# Shaping a minibinder for an ASCH domain protein

A tryptophan sits beside a phenylalanine on a helix of the target, an ASCH domain-containing protein from Bacillota. Nearby strands and loops add hydrophobic and charged side chains to the site.

Target sequence: MSKIIYELKMFSSNLIKEPEFIIDGMKNILKIEGYDDEGRINKVKVELDSVLCYKKTSTRFTPKLYDSYDKIVELLDSDWSNELKAINNEYYDFWKPKHFILFLDGIGMYEFIACEIEINEYE

Starting binder, 68 residues: GPSAEEVLVLARKALDDGDYELFYMIAKAAQKLLKEEGDEELIAIHRDLVAELAEQSGSDTFAANLPL

The predicted pose of the binder on its target:
């Protein structure tokens, strides 16, 4: 079961450049720039905080998208999240980390187990 | 859920243990609670803990994203 958090206005098949991925302590930042359906430049900054885990899977090895093509989706029942909870149950229910995914055409799927997410368009 | 005061007690313990990742996660939870209904005294405690993190760890890596 999944929940759409944010829909990108640009098309990942028409990005201006490769997404920029920045790690700043326990914060992860993903910057995405591309053209929307009107040909205008759209820039999005996705900030994930208190990141426990992250990974990127190439397109051909991504088995299921969960409707995350050009959309940030939260997985509400995540095997990966359950594995982390099994490793350290003591704090998990306090922080309640969430599993976020985003699939970008030609790039692959970014995944994060994180406590907070903030999404902003910028110029 | 826990109060901001209870969370800050846990943050102090993590800092005293030198567990900076744990401290970060606890202090972020406290920051969220304090932004909603911040008691000035508790905000000051949070600020002082973050300053102590930077001093104790010798780095701004974790501390830079914690100020209110």
């Amino acid at each position: 079961m999944s929940k759409i958090i944010y829909e990108l206005k640009m098309f990942s098949s028409n990005l201006i450049k490769e997404p920029e991925f920045i790690i700043d302590g326990m914060k992860n930042i993903l910057k995405i720039e591309g053209y929307d359906d009107e040909g205008r430049i759209n820039k999005v900054k996705v900030e994930l905080d208190s990141v426990l885990c992250y990974k990127k899977t190439s397109t051909r090895f991504t088995p299921k998208l969960y409707d995350s093509y050009d959309k940030i989706v939260e997985l509400l029942d995540s095997d990966w999240s359950n594995e982390l909870k099994a490793i350290n149950n003591e704090y998990y229910d306090f922080w309640k980390p969430k599993h976020f995914i985003l699939f970008l055409d030609g790039i692959g799927m970014y995944e994060f187990i994180a406590c907070e997410i903030e999404i902003n368009e910028y110029e | 859920g826990p109060s901001a005061e209870e969370v800050l007690v846990l943050a102090r313990k993590a800092l005293d243990d030198g567990d900076y990742e744990l401290f970060y996660m606890i202090a972020k939870a406290a920051q969220k609670l304090l932004k909603e209904e911040g008691d000035e005294e508790l905000i000051a405690i949070h600020r002082d803990l973050v300053a102590e993190l930077a001093e104790q760890s010798g780095s701004d890596t974790f501390a830079a994203n914690l100020p209110l």

All structures and binding effects described here are computed rather than measured. Each candidate is built on and compared with the baseline, the best design so far. Residues belong to the binder unless identified as the target's.

## Candidate 1

Do Glu21→Tyr, Leu22→Tyr, Met25→Gly and Phe62→Trp make this a weaker binder?

Result: Yes, predicted binding is weaker, and no reliable complex emerges. Glycine removes the Met25 side chain that lies against target Met26, Ser50, Leu52 and Trp95. That is a plausible cost, although any of the four substitutions could contribute.

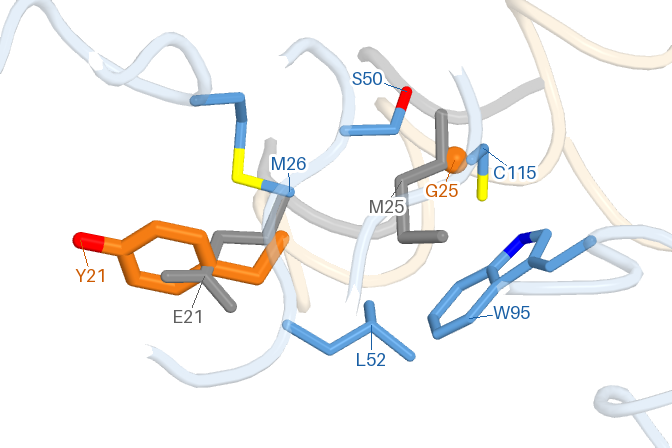
Met25→Gly and Glu21→Tyr, with old side chains gray, new ones orange, and target residues including Met26, Leu52 and Trp95 blue. Here and below, any dashes link polar atoms that lie close in one sampled model; a bond that most other predictions lack is treated as absent in the text.

## Candidate 2

Is Asn65→His worth pursuing for binding?

Result: Not by itself; predicted binding is about the same. In this loop, either side chain hydrogen-bonds to target Asp24 and rests against target Lys27. The baseline keeps asparagine.

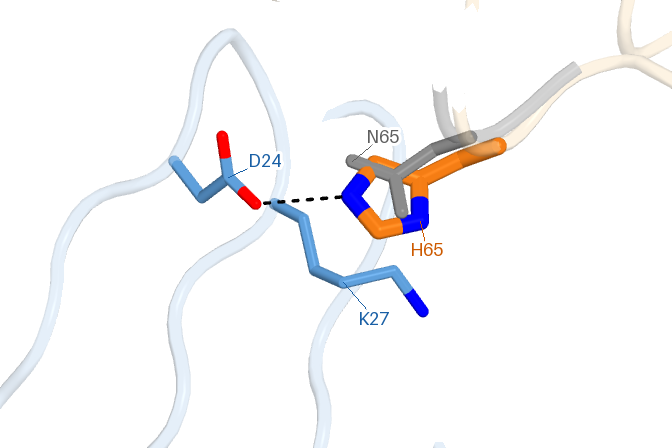
Asn65→His beside target Asp24 and Lys27.

## Candidate 3

Would Ile26→Phe with Phe62→Tyr improve, impair or maintain binding?

Result: It is predicted to improve binding greatly, and both substitutions enter the baseline. On helix 2, Ile26 reaches only target Trp95, whereas phenylalanine also meets target Tyr91 and Phe94. Loop residue 62 stays against target Met26. Fuller aromatic packing is the likelier explanation, though the pair changes together.

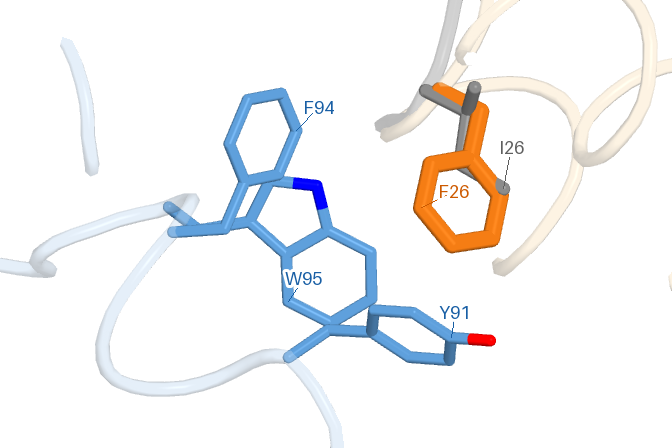
Ile26→Phe with target Tyr91, Phe94 and Trp95.

## Candidate 4

Do Leu22→Tyr and Phe26→Val reduce the binder's affinity for the target?

Result: Yes, they reduce predicted affinity. Residue 22 still touches target Trp95, as does Val26, but valine gives up target Tyr91 and Phe94. It is probably too short to span this patch. Val7 also loses target Phe94, and Met25 loses target Ser50.

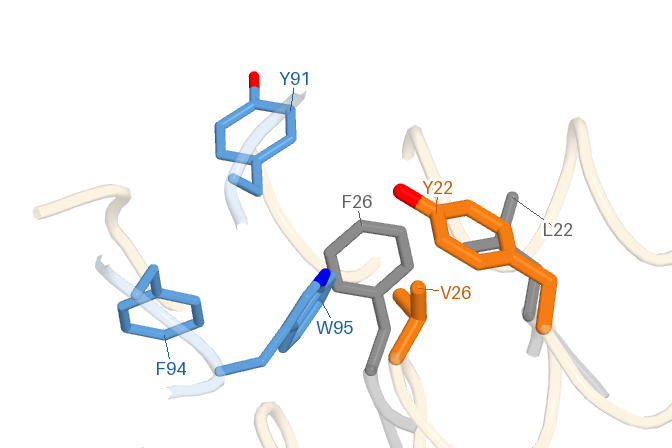
Phe26→Val and Leu22→Tyr near target Tyr91, Phe94 and Trp95.

## Candidate 5

Might Tyr24→Arg, Lys28→Arg, Thr61→Ile and Tyr62→Arg weaken the binder?

Result: Yes, it is predicted to be far weaker and cannot be placed reliably. In the baseline, Tyr24 and Tyr62 contact target Met26, Tyr24 and Lys28 engage target Asp49, and Thr61 only grazes the surface. Charged arginines may be poor replacements for rings around a methionine.

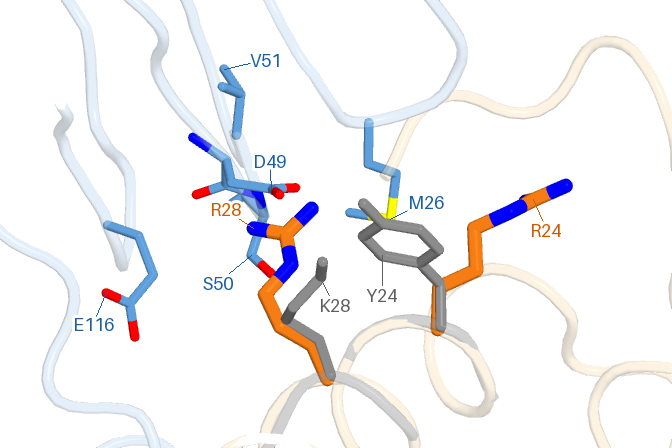
Tyr24→Arg and Lys28→Arg laid onto the baseline's pose, near target Met26, Asp49 and Glu116.

## Candidate 6

Is the Ala29→Pro variant worth pursuing?

Result: Yes, it is predicted to bind better and becomes the baseline. This helix 2 position touches target Phe94 before and after, while the Met25 backbone regains a hydrogen bond to target Trp95 seen in the starting design. Proline usually strains a helix, but here it may adjust the local shape favorably.

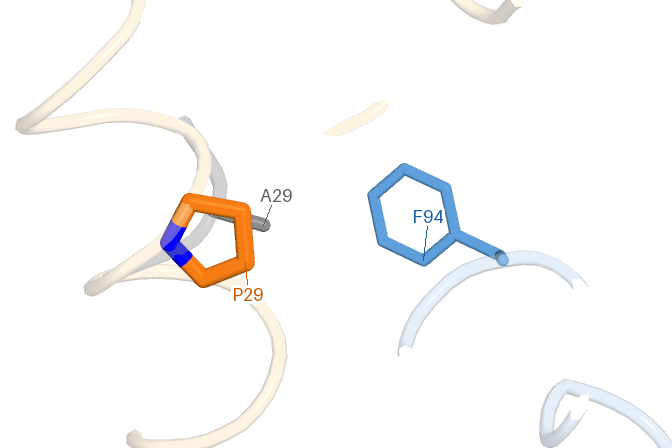
Ala29→Pro beside target Phe94.

## Candidate 7

Does Tyr24→Phe improve, impair or maintain binding?

Result: It severely impairs predicted binding, leaving no dependable bound arrangement. Tyr24, on helix 2, lies against target Met26 and Asp49 and hydrogen-bonds to that aspartate. Phenylalanine lacks only the hydroxyl, which suggests that this bond anchors the interface.

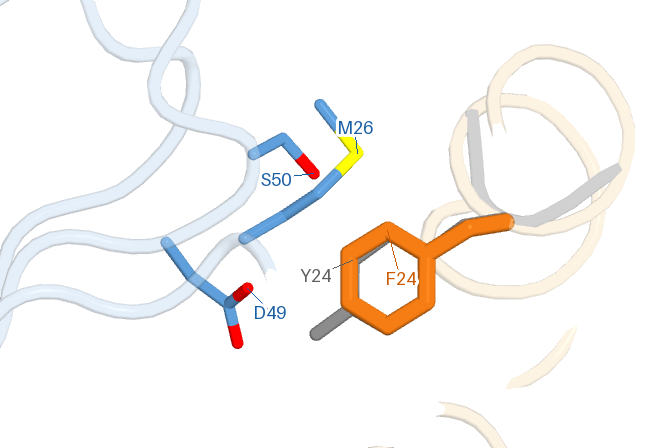
Tyr24→Phe laid onto the baseline's pose, with target Met26, Asp49 and Ser50.

## Candidate 8

Do Tyr24→Lys, Phe26→Tyr, Lys32→His and Tyr62→Val lower affinity?

Result: Yes, computed affinity falls sharply, and the binder's placement is uncertain. Losing Tyr24 could be enough. In addition, histidine is shorter than lysine and mostly neutral, so it probably cannot sustain the salt bridge from Lys32 to target Glu116.

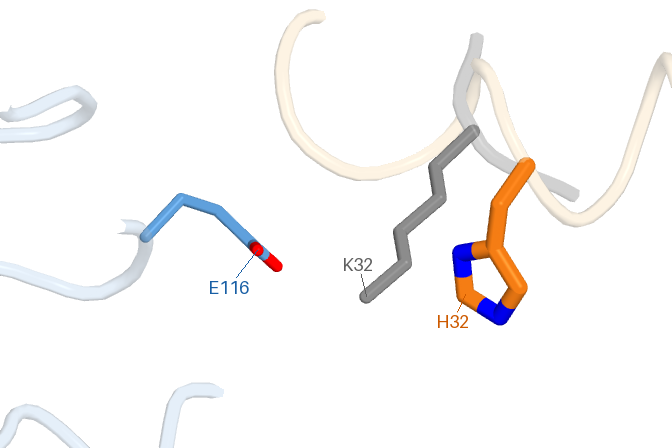
Lys32→His laid onto the baseline's pose, beside target Glu116.

## Candidate 9

On the present baseline, does Asn65→His make a weaker binder?

Result: Not weaker, just about equivalent in the prediction, so asparagine stays. Histidine keeps a hydrogen bond to target Asp24 and contact with target Lys27. It trades a bond to that aspartate's backbone for packing against the residue, apparently an even exchange.

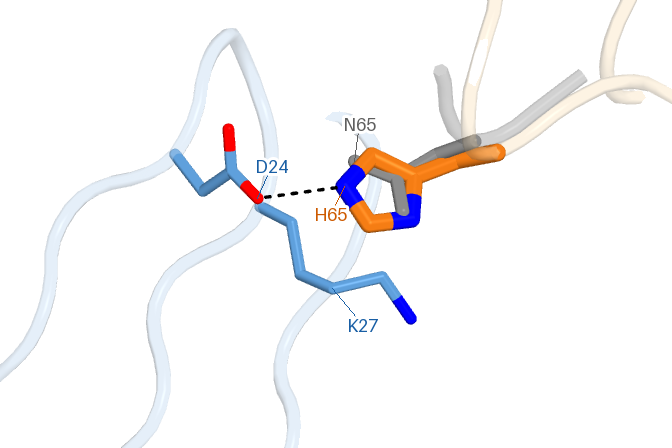
Asn65→His with target Asp24 and Lys27.

## Candidate 10

Is Met25→Phe with Lys28→Glu worth pursuing?

Result: No, it is expected to bind far worse, and the modelled complex is unreliable. Glutamate puts a negative charge where Lys28 pairs with target Asp49, inviting repulsion. A rigid ring may also fit poorly where flexible Met25 lies among target Met26, Leu52 and Trp95. Either could explain the loss.

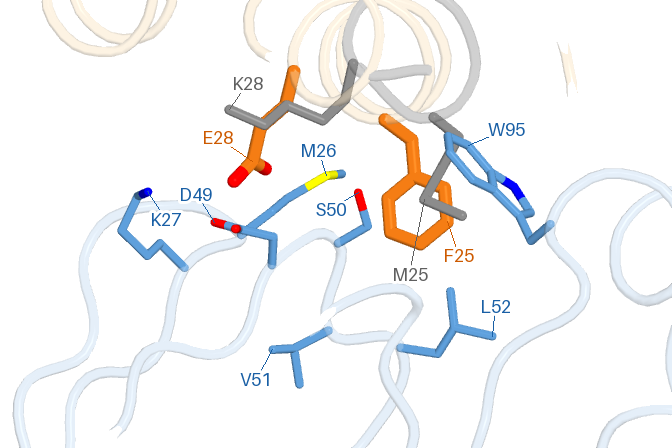
Met25→Phe and Lys28→Glu near target Met26, Asp49, Leu52 and Trp95.

## Candidate 11

Would you expect Phe26→Ser to improve, impair or maintain binding?

Result: It greatly impairs modelled binding. Small, polar serine merely brushes target Trp95, where phenylalanine spans target Tyr91, Phe94 and Trp95. Pro29 also loses target Phe94. New contacts from Leu10 and Leu22 to this patch apparently cannot replace the ring.

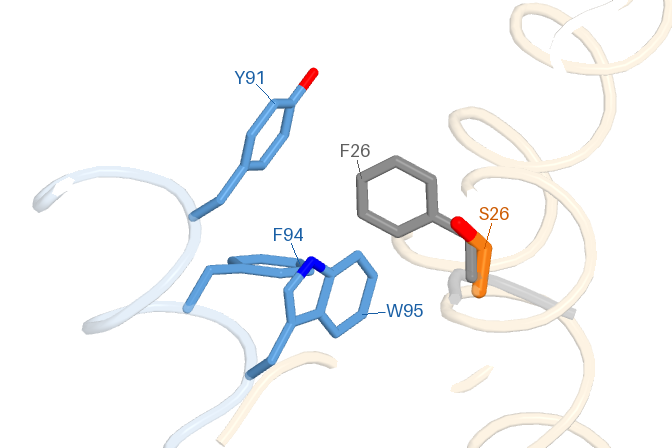
Phe26→Ser with target Tyr91, Phe94 and Trp95.

## Candidate 12

Does Ser59→Asp reduce affinity for the target?

Result: Yes, predicted affinity drops. Neither side chain makes lasting contact with the target from this loop, so the effect is presumably indirect. Val7 loses target Phe94, and Leu10 and Phe26 lose target Tyr91, which Leu22 picks up. The contacts do not reveal why.

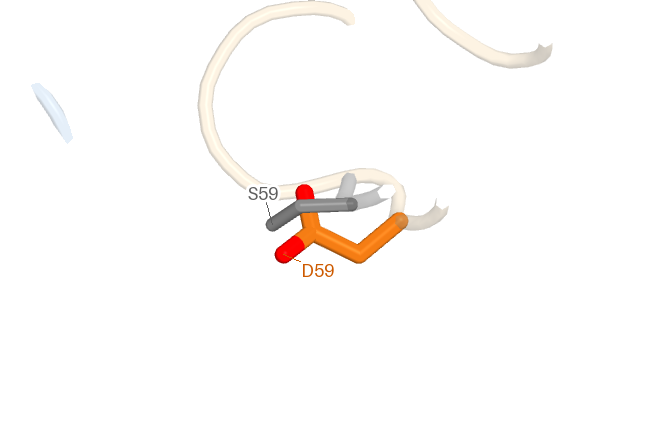
Ser59→Asp, with no target residue close enough to be drawn.

## Candidate 13

Could Glu21→Thr and Tyr24→Leu make binding weaker?

Result: Yes, far weaker by prediction, with no trustworthy placement. Both original helix 2 residues touch target Met26. Leucine is hydrophobic but cannot hydrogen-bond to target Asp49, so the outcome fits that of Tyr24→Phe. The share due to Thr21 is unknown.

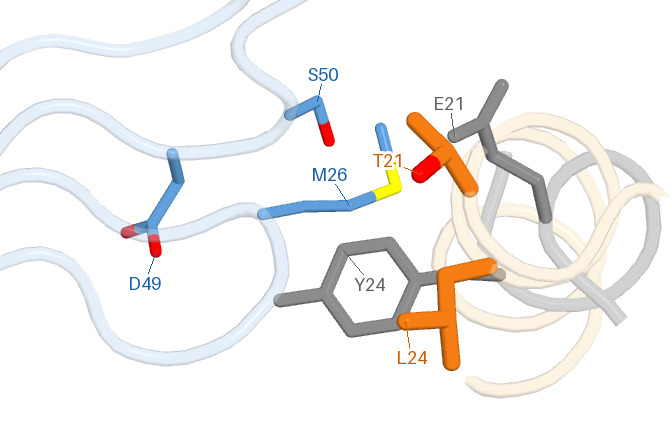
Tyr24→Leu and Glu21→Thr near target Met26, Asp49 and Ser50.

## Candidate 14

Is the combination of Val7→Ile, His46→Tyr, Ala64→Lys and Asn65→His worth pursuing?

Result: Yes, it is predicted to bind better, and all four enter the baseline. Lys64 forms a salt bridge with target Asp24 from a loop position where alanine has no stable contact, and Tyr62 now reaches target Gly25. Residue 7, on helix 1, still meets target Phe94, residue 65 keeps its partners, and residue 46, on helix 3, remains off the interface. The new charge pair is a plausible cause, but no candidate isolates it.

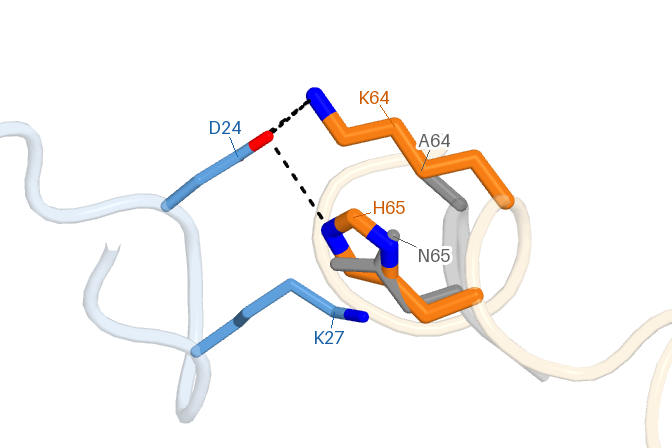
Asn65→His and Ala64→Lys beside target Asp24 and Lys27.

## Candidate 15

Do Lys28→Gln, Ala44→Ser, Tyr62→Phe and His65→Asn improve, impair or maintain binding?

Result: They strongly impair predicted binding. Neutral Gln28 loses the salt bridge to target Asp49 and only skims the surface, while Phe62 keeps target Met26 but loses target Gly25. Asn65 bonds to the backbone of target Asp24, and residue 44 stays off the interface. The missing salt bridge is the leading suspect among these combined changes.

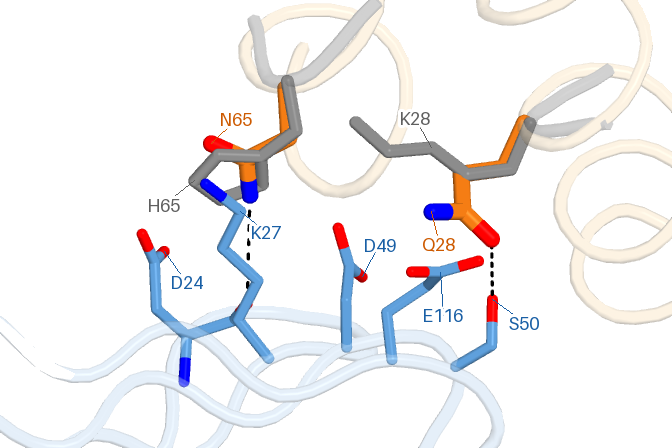
His65→Asn and Lys28→Gln with target Asp24, Lys27, Asp49 and Glu116.

## Candidate 16

Do Ile7→Val and Glu41→Ala reduce affinity?

Result: No, they leave predicted affinity about as it is, and the baseline stands. Both isoleucine and valine reach target Phe94, suggesting that the extra carbon matters little. Residue 41, on helix 3, has no persistent target contact in either form.

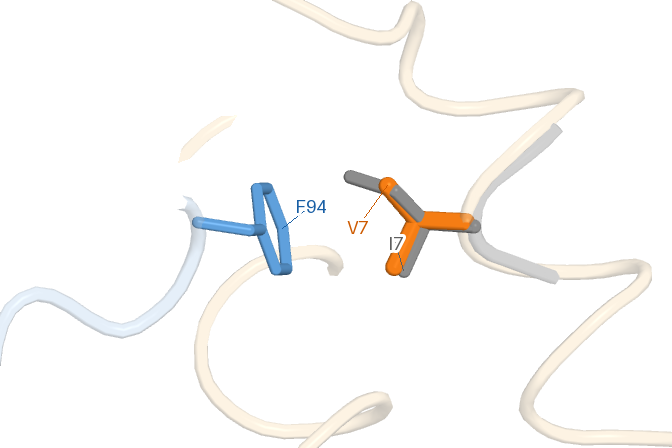
Ile7→Val beside target Phe94.

## The resulting design

Candidate 14 is the best overall, with far better predicted binding than the start. It carries Val7→Ile, Ile26→Phe, Ala29→Pro, His46→Tyr, Phe62→Tyr, Ala64→Lys and Asn65→His.

Final sequence: GPSAEEILVLARKALDDGDYELFYMFAKPAQKLLKEEGDEELIAIYRDLVAELAEQSGSDTYAKHLPL

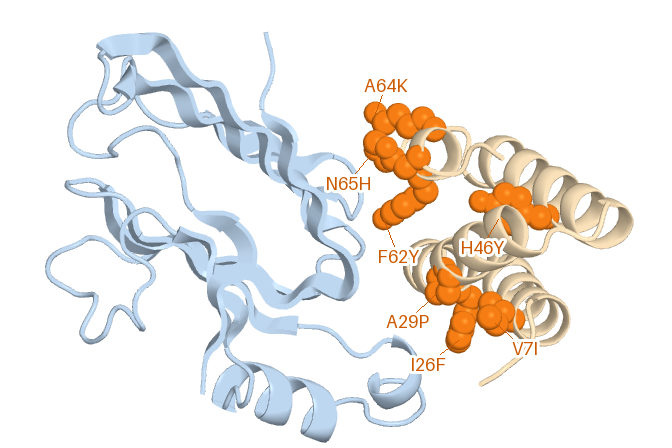
The final complex, with the target pale blue, the binder pale orange and side chains that differ from the start as orange spheres.

## What this target wants from a binder

The predictions favor an interface carried by helix 2. Toward the target's Tyr91, Phe94 and Trp95, they prefer a large hydrophobic ring at position 26, supported by Leu22 and Pro29, with valine or isoleucine at position 7. Flexible, hydrophobic Met25 appears to suit the neighboring surface, although it is only replaced alongside other residues.

Around the target's acidic residues, the predictions favor tyrosine at 24, with its hydroxyl directed at target Asp49. The best design also pairs Lys28, Lys32 and Lys64 with target Asp49, Glu116 and Asp24, respectively, though none is tested alone. In the loop, Tyr62 lies against target Gly25 and Met26, and position 65 accepts asparagine or histidine.

The predictions argue against replacing Tyr24, shrinking residue 26 or placing aspartate at 59. Less directly, they also disfavor glycine or phenylalanine at 25 and the loss of positive charge at 28.